The target is a KH domain-containing protein from a Granulicella bacterium, and the sequence used here may represent just one domain of it.

Target sequence: MEHSKDIADAITTLIKLMVDHPEGVRVECVPITDGSSLRISVDAADIGKVIGKQGRTARSLRILVTAMGMASKQRISLDIQE

The binder is a 121-residue nanobody, with positions numbered sequentially along the chain rather than by an antibody convention.

Starting nanobody: QVQLQESGGGVVGPGGSLRLACAFSGRGFKFIIVAWFRQTPGEERDFVAAILLRGGGSSYGDFVEGRFTITRDNAKNTVNLQMNFLKPEDTADYYCAAPVKPKNSGLDPYWGQGTQVTVSS

Backbone model:
Amino acid sequence: MEHSKDIADAITTLIKLMVDHPEGVRVECVPITDGSSLRISVDAADIGKVIGKQGRTARSLRILVTAMGMASKQRISLDIQE
Amino acid sequence: QVQLQESGGGVVGPGGSLRLACAFSGRGFKFIIVAWFRQTPGEERDFVAAILLRGGGSSYGDFVEGRFTITRDNAKNTVNLQMNFLKPEDTADYYCAAPVKPKNSGLDPYWGQGTQVTVSS
């Protein structure tokens, strides 16, 4: 199954593709019970592209990250920093 | 040796449907996510959808609002985008991309050539 670093790298690259300032994307991997929390920050001008209206895009990204963790038998959550 | 090729674009009327396909290959490369983006000339790139190639996860851009469905066929190394209820503002070049682990300078993804979708008004 995917290593947690591979998951973090894949999500980071996806977010960099979504935004106008990919150089401002930062990812921290913070341990939690039975897994990791991926803390992601982006340039202030890009936060709307990652969050989406009513948080719709962010919610779907969190579902994606959770599913990646489940496939690797890990608990992985996404925490988008504002 | 990473290759991505889109197909299925075309011209439809408002409210119509199209099904895009992204065929991907790359011996010795690990594909984790395949994504669709779209772009109109002179405008910013929009995120459309992404899918995990293992497991059951997918994600959609804000504007999709339930109209598009991304699916995969791992036996054929393809990812499909079913687009329903198309609007004139969906007119764009649609690109698939696969973020692959950096081999040169970090985070360069691989992109297809694009397939044009035109929703005539």
């Amino acid at each position: 199954m995917e290593h947690s670093k591979d998951i973090a790298d894949a999500i980071t690259t996806l977010i960099k593709l979504m935004v106008d300032h990919p150089e401002g994307v930062r990812v921290e991997c913070v341990p939690i019970t039975d897994g990791s929390s991926l803390r992601i920050s982006v340039d202030a001008a890009d936060i709307g592209k990652v969050i989406g209206k009513q948080g719709r895009t962010a919610r779907s990204l969190r579902i994606l990250v959770t599913a990646m963790g489940m496939a690797s038998k890990q608990r992985i959550s996404l925490d988008i920093q504002e | 040796q990473v290759q991505l090729q889109e197909s299925g674009g075309g011209v439809v009327g408002p409210g119509g449907s199209l099904r895009l396909a992204c065929a991907f290959s790359g011996r010795g490369f690990k594909f984790i996510i395949v994504a669709w983006f779209r772009q109109t000339p002179g405008e910013e790139r929009d995120f459309v959808a992404a899918i995990l190639l293992r497991g059951g996860g997918s994600s959609y851009g804000d504007f999709v609002e339930g109209r598009f469905t991304i699916t995969r066929d791992n036996a054929k190394n393809t990812v499909n985008l079913q687009m329903n209820f198309l609007k004139p503002e969906d007119t764009a070049d649609y690109y698939c991309a696969a973020p692959v682990k950096p081999k040169n300078s970090g985070l360069d993804p691989y992109w297809g050539q694009g397939t044009q979708v035109t929703v005539s008004s």

The site lies mostly on the target's helices. Target residues A10, L14, L17, M18, L64, A67 and M68 form a hydrophobic surface, with polar D6, T13 and S60 alongside and K49, G52 and K53 nearby. The starting nanobody covers it with both its CDR loops and its framework.

All structures and binding effects described here are computed, and none has been measured. Each mutant carries one swap and is compared with the current lead, the best design up to that point, which at first is the starting nanobody.

## Mutant 1: A35T

The predicted effect of A35T, in CDR1, is negative. Alanine only grazes the target's L14, while the larger threonine rests against it, and the nanobody shifts. Binder A50 picks up target L64 and binder L107 picks up target T13, but binder F37 leaves target L17 and binder S59 loses its hydrogen bond to target S60. The added bulk seems to disturb more than it improves.

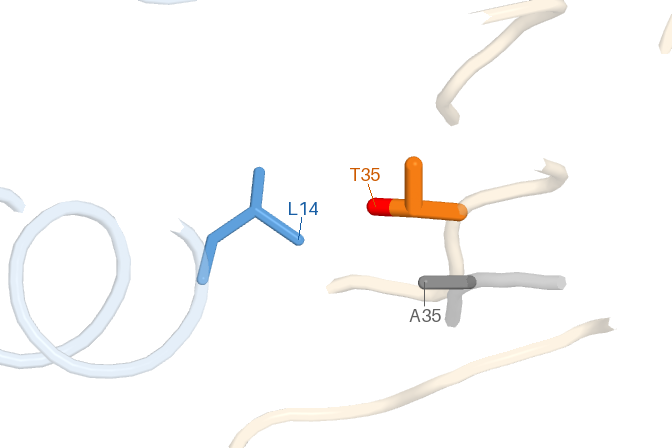
A35T beside target L14, with the old side chain in gray, the new one in orange and the target in blue. Dashes in these pictures mark polar contacts in a single prediction; the text follows the consensus of the predictions, so the two can differ.

## Mutant 2: L52I

In CDR2, L52I is predicted to be harmless, with no clear benefit. Isoleucine lies against the same target residues as leucine, L64, A67 and M68, and binder L107 gains a contact with target D9. Moving the branch point of this hydrophobic side chain appears to matter little. The lead keeps leucine.

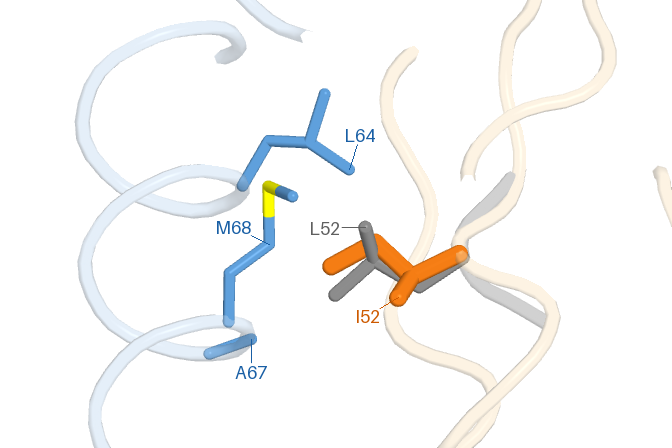
L52I with target L64, A67 and M68.

## Mutant 3: I32V

Predicted binding is essentially unchanged by I32V in CDR1. Isoleucine touches the target's D6 and A10, whereas valine, one carbon smaller, reaches only A10. The contact this position makes with D6 therefore looks dispensable, but giving it up earns nothing, and the swap is not kept.

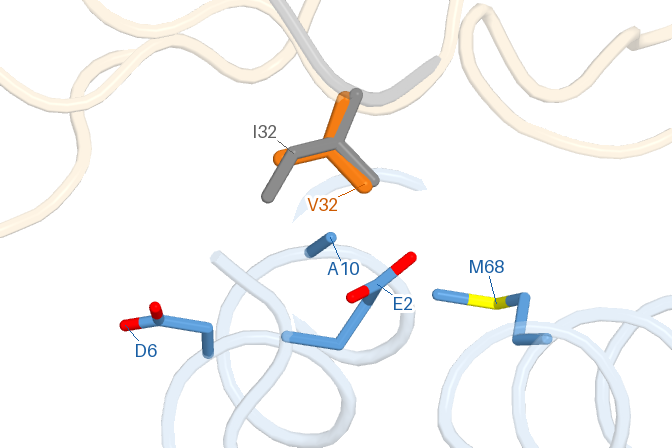
I32V with target E2, D6, A10 and M68.

## Mutant 4: R54F

The CDR2 swap R54F is computed to be neutral. Arginine brushes the target's E2 and A71, and phenylalanine brushes only A71. Elsewhere, binder L107 gains target D9, while binder S59 loses its hydrogen bond to target S60. Trading a charge for an aromatic ring with so little effect suggests a peripheral position. The lead is unchanged.

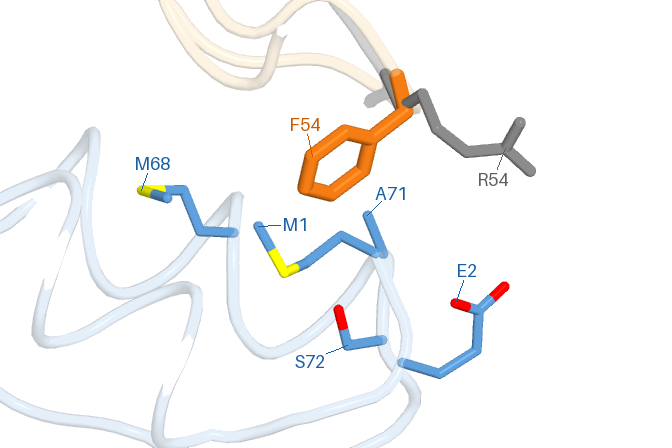
R54F near target E2, M68 and A71.

## Mutant 5: P109L

P109L, in CDR3, is predicted to diminish binding sharply. In the lead, proline sits against the target's L17, but with leucine the nanobody cannot be placed reliably on the target. Leucine is hydrophobic too, so the missing quality may be proline's compact ring or the restraint it puts on the loop's backbone.

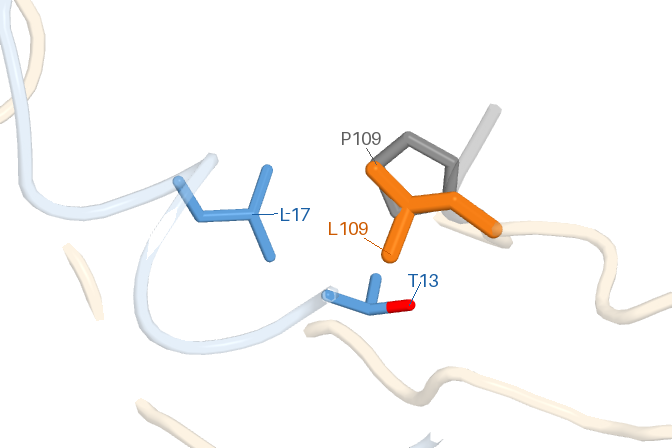
P109L beside target T13 and L17.

## Mutant 6: P99N

At another CDR3 proline, P99N is computed to be unfavorable. Proline lies against the target's T13, and the mutant's binding geometry is too uncertain to yield contacts. Asparagine is more polar and more flexible, so it may both weaken the packing and loosen the start of the loop.

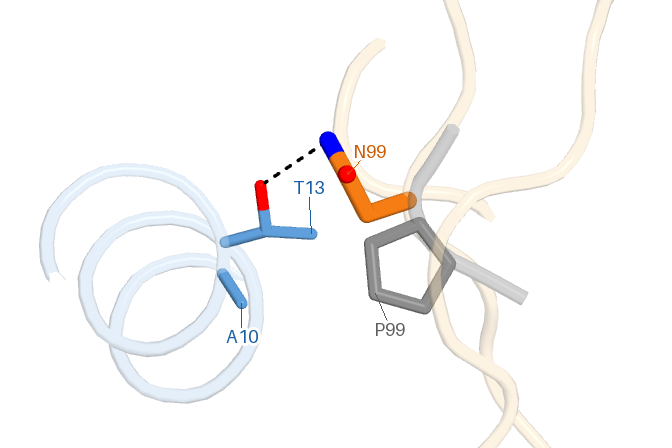
P99N beside target A10 and T13.

## Mutant 7: S59W

For S59W in CDR2, the predicted effect is negative. Serine hydrogen-bonds to the target's S60 and touches S60 and L64. Tryptophan spreads across target L14, M18, T57, S60, L61 and L64 and bonds to the backbone of T57 instead, while binder I33 gains target L14. A larger footprint need not make a better design: the ring may fit less comfortably than the small hydroxyl it replaces.

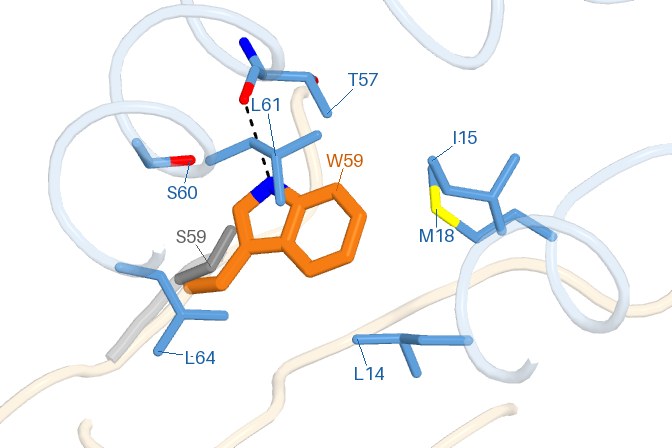
S59W among target L14, M18, T57, S60, L61 and L64.

## Mutant 8: I33K

The CDR1 swap I33K is predicted to be very harmful. Isoleucine nestles against the target's A10 and M68, and no dependable arrangement of the complex emerges with lysine. A likely reason is that a charged group must shed water to enter this nonpolar patch, where it finds no partner to compensate.

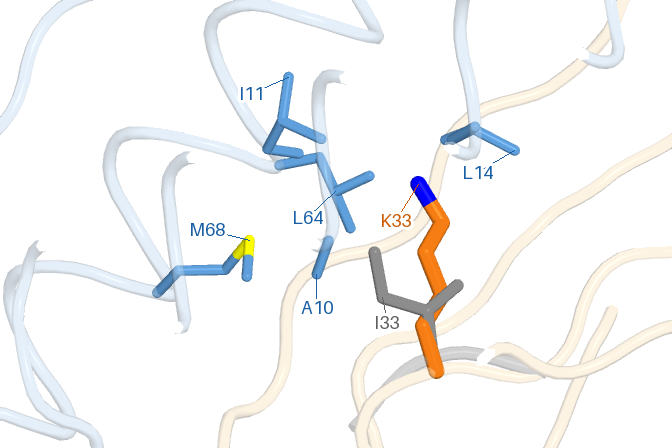
I33K, laid onto the earlier design's pose, with target A10, I11, L14, L64 and M68.

## Mutant 9: P109F

P109F is computed to be strongly unfavorable. Proline's contact with the target's L17 gives way to a complex whose geometry is uncertain, as it did with leucine. An aromatic ring evidently fares no better than an aliphatic chain, which supports the idea that this CDR3 position needs proline's shape more than extra hydrophobic surface.

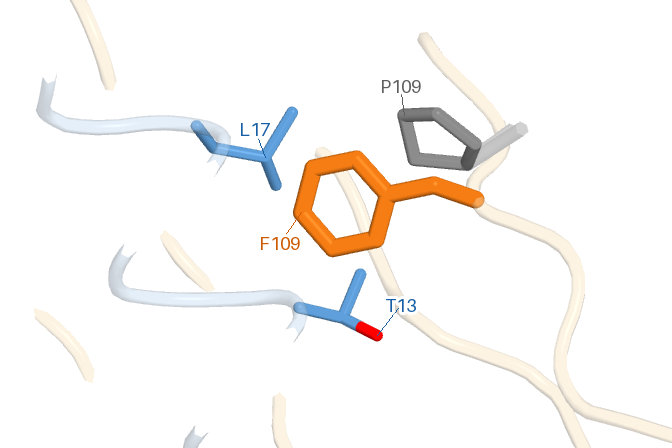
P109F, laid onto the earlier design's pose, with target T13 and L17.

## Mutant 10: S59Y

With S59Y, the predicted effect is strongly negative. Serine fits beside the target's S60 and L64, whereas the tyrosine mutant has no trustworthy placement. Tyrosine retains a hydroxyl but holds it much farther from the backbone, where it probably cannot stand in for serine's. Why it fares worse than the larger tryptophan is unclear.

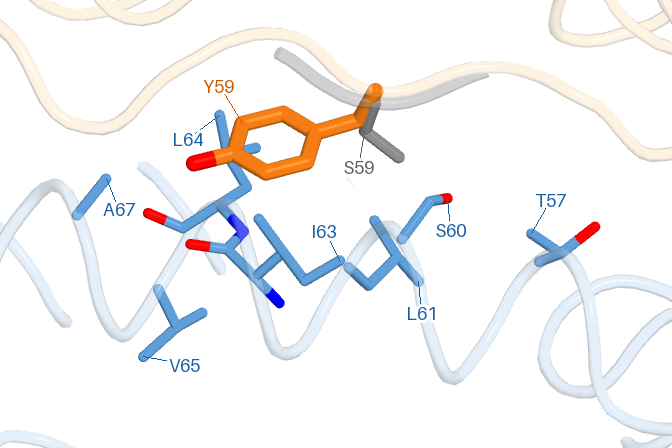
S59Y, laid onto the earlier design's pose, with target T57, S60, L61 and L64 among its neighbors.

## Mutant 11: S59N

S59N is predicted to diminish binding. Asparagine abandons serine's partners, target S60 and L64, to touch target I63 and A67 and hydrogen-bond to the backbone of I63. Binder L107 gains target D9, but binder I33 loses target A10. Even a modest polar replacement changes the local fit, so aromatic bulk is probably not the only problem at this position.

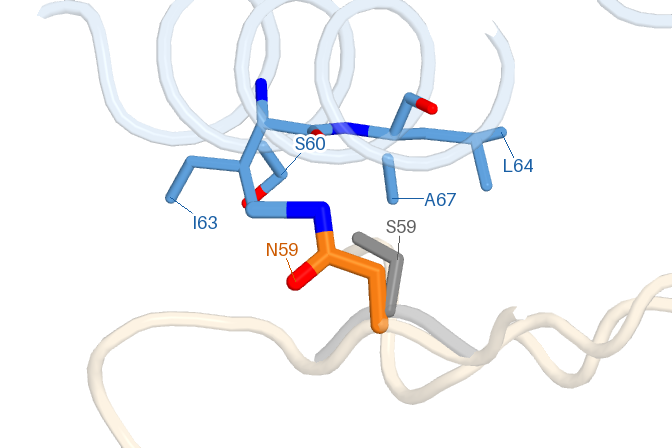
S59N, with the old binder laid onto the new pose, beside target S60, I63, L64 and A67.

## Mutant 12: A50L

In CDR2, A50L is predicted to be harmful. Alanine's methyl group meets the target's L14, and with leucine the docking becomes uncertain. Hydrophobic chemistry suits this surface, so the likelier difficulty is a lack of room. The result echoes A35T, which also enlarges a binder alanine facing target L14.

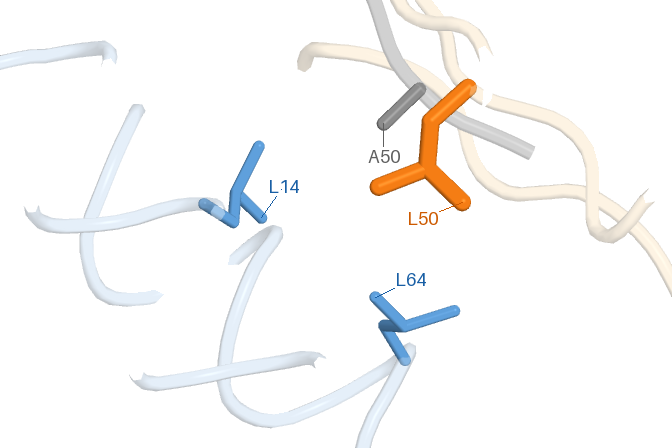
A50L with target L14 and L64.

## Mutant 13: I33D

The computed effect of I33D is highly unfavorable. Isoleucine's contacts with the target's A10 and M68 give way to a complex with no reliable binding geometry. Since both a positive and a negative residue fare badly here, the sign of the charge seems beside the point. This CDR1 position appears to need a nonpolar side chain.

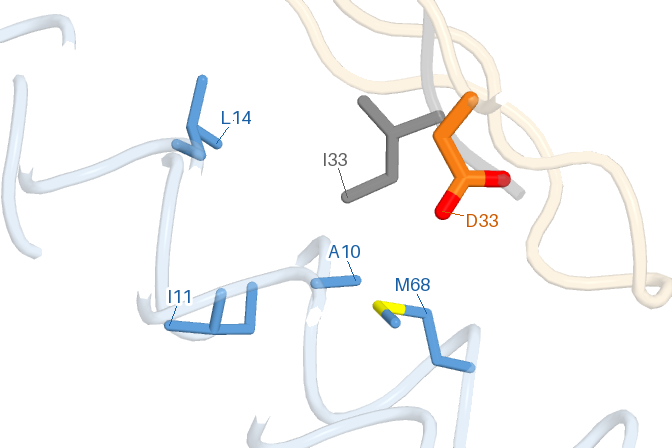
I33D with target A10, I11, L14 and M68.

## Mutant 14: L52S

L52S is predicted to boost binding. Leucine contacts the target's L64, A67 and M68, while serine keeps only M68. Over in CDR3, binder L107 gains target D9 and A10. Because the equally bulky isoleucine makes no difference, one reading is that a smaller residue at binder position 52 lets the rest of the nanobody settle better. This mutant becomes the current lead, and L52S is carried forward.

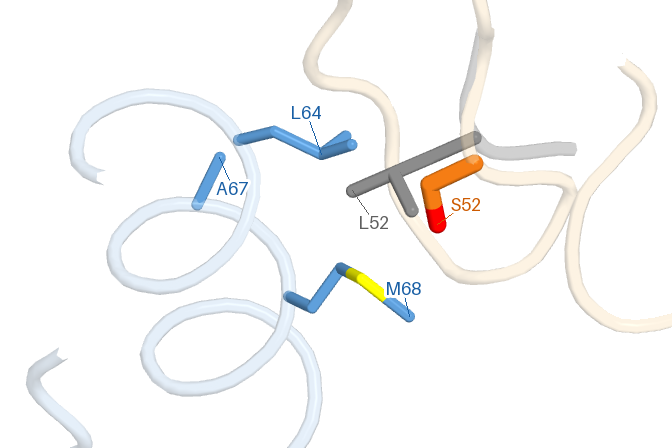
L52S with target L64, A67 and M68.

## Mutant 15: L107I

On the new lead, L107I in CDR3 is predicted to be harmless but no real help. Leucine touches the target's D9 and A10, and its backbone hydrogen-bonds to target T13. Isoleucine keeps D9 and A10 and trades that bond for packing against T13, while binder I33 gains target L14. The changes seem to balance, and leucine stays.

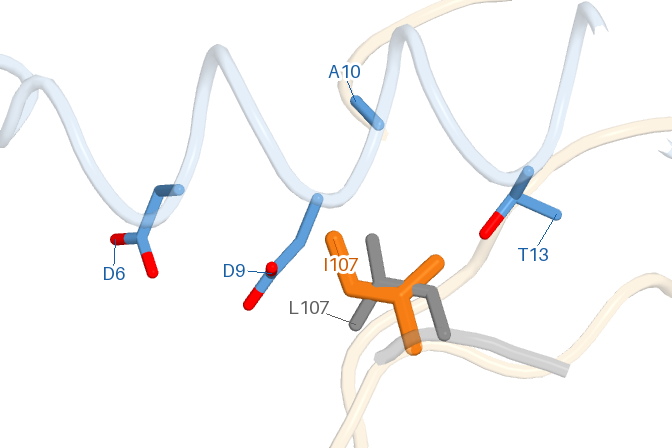
L107I with target D6, D9, A10 and T13.

## Mutant 16: P109L

Tried alongside L52S, P109L again has a strongly negative predicted effect. Proline now contacts both T13 and L17 of the target, while leucine holds only L17. The salt bridge between binder framework residue E44 and target K49 also disappears. The preference for proline thus holds in both backgrounds, consistent with a role in shaping CDR3 against the helix.

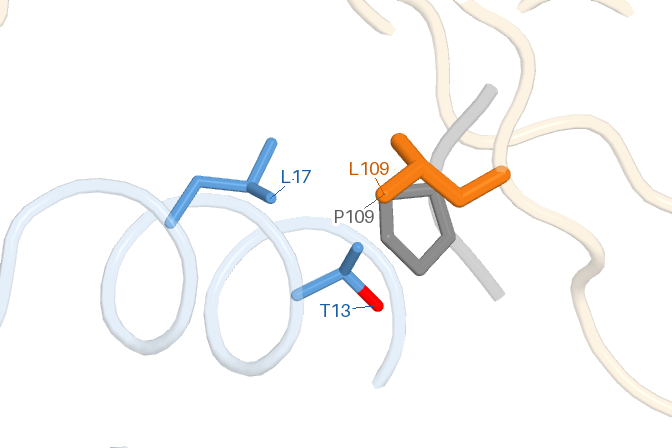
P109L in the L52S design, with target T13 and L17.

## Mutant 17: P102R

The CDR3 swap P102R is computed to be favorable. Neither proline nor arginine makes a lasting contact with the target, although binder F37 gains target L14. The contacts do not really explain the result, and an indirect effect through loop shape or overall charge is only a possibility. The L52S/P102R design becomes the current lead.

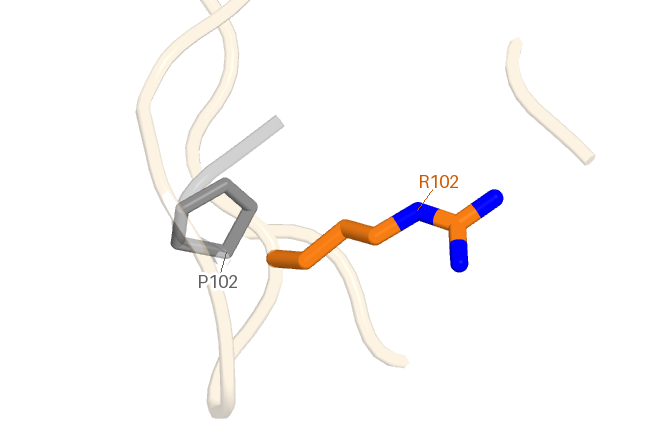
P102R, with no target residue close enough to be drawn.

## Mutant 18: K101Y

Next door in CDR3, K101Y is predicted to diminish binding. Lysine lies along the target's D6 and forms a salt bridge with it, whereas tyrosine makes only glancing contact. An uncharged ring cannot complement the carboxylate as lysine does, so the lost charge pair is the likely cause. The lead retains lysine.

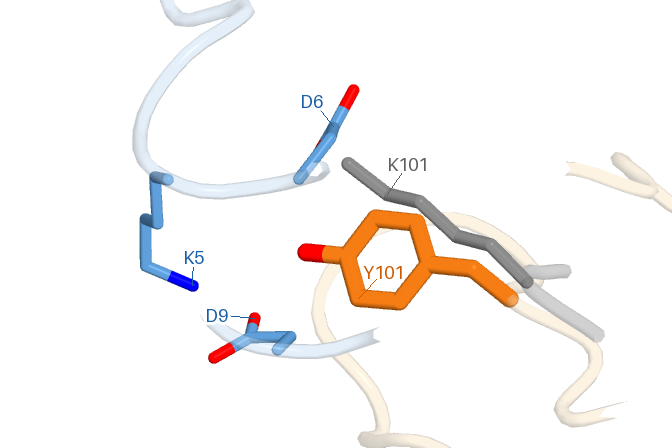
K101Y with target K5, D6 and D9.

## Mutant 19: S59D

S59D is predicted to be very harmful. In the current lead, serine hydrogen-bonds to the target's S60 and touches S60, L61 and L64. Aspartate loses L64 and bonds to the backbone of L61 instead. The losses spread: binder F37 leaves target L14, the backbone of binder Y60 no longer bonds to target S60, and binder E65 loses its salt bridge to target R56. Like the other replacements, aspartate seems unable to reproduce serine's fit, and its charge beside leucines may add to the cost.

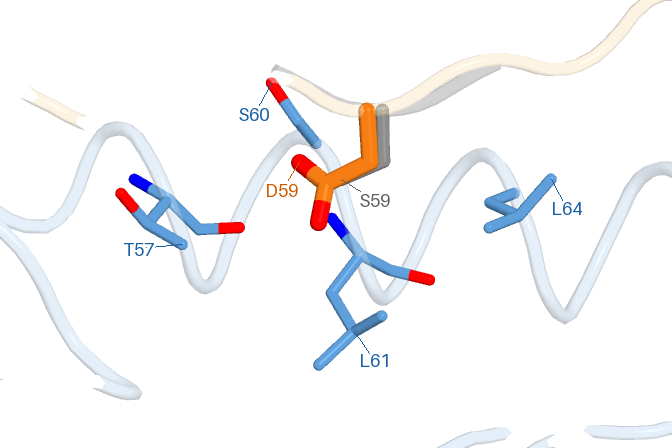
S59D with target T57, S60, L61 and L64.

## The final design

The best design overall is L52S/P102R. It is predicted to bind far better than the starting nanobody, and its modelled interface is of moderate confidence.

Final nanobody: QVQLQESGGGVVGPGGSLRLACAFSGRGFKFIIVAWFRQTPGEERDFVAAISLRGGGSSYGDFVEGRFTITRDNAKNTVNLQMNFLKPEDTADYYCAAPVKRKNSGLDPYWGQGTQVTVSS

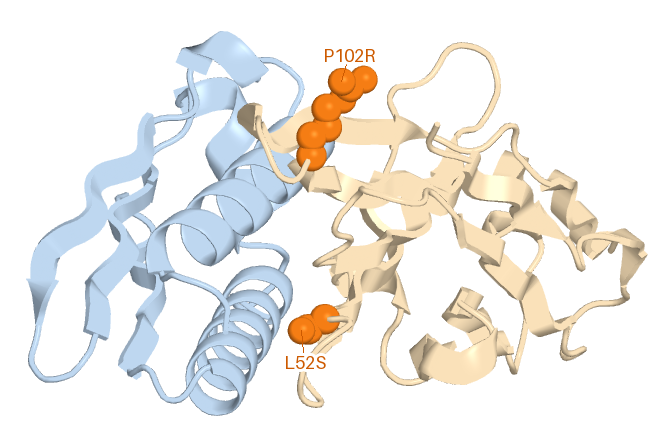
The whole final complex, with the target in pale blue, the binder in pale orange and the side chains that differ from the start as orange spheres.

## What this target wants from a binder

The predictions favor a close-fitting nonpolar cover for the target's helices. Binder I33 meets target A10, I11 and M68, and should stay hydrophobic. Binder framework residues F37, F47 and W111 together cover target L14, L17 and M18, though none was swapped. In CDR3, proline is preferred at binder positions 99 and 109, which lie against target A10, T13 and L17.

Small side chains are favored at several binder positions: alanine at 35 and 50 near target L14, serine at 52 beside target M68, and serine at 59, whose hydrogen bond to target S60 is not reproduced by any replacement tried. At the polar margin, the predictions favor binder K101 paired with target D6. The final model also pairs binder K30 with target D6 and binder E65 with target R56, both untested. Arginine is preferred over proline at binder position 102, despite making no steady contact.

Binder positions 32 and 107 tolerate a similar aliphatic residue, and 54 tolerates phenylalanine. The changes to avoid, as modelled, are charge at binder position 33, added bulk at 35, 50 or 59, replacement of proline at 99 or 109, and loss of the positive charge at 101. On this surface, fit appears to count for more than the extent of contact.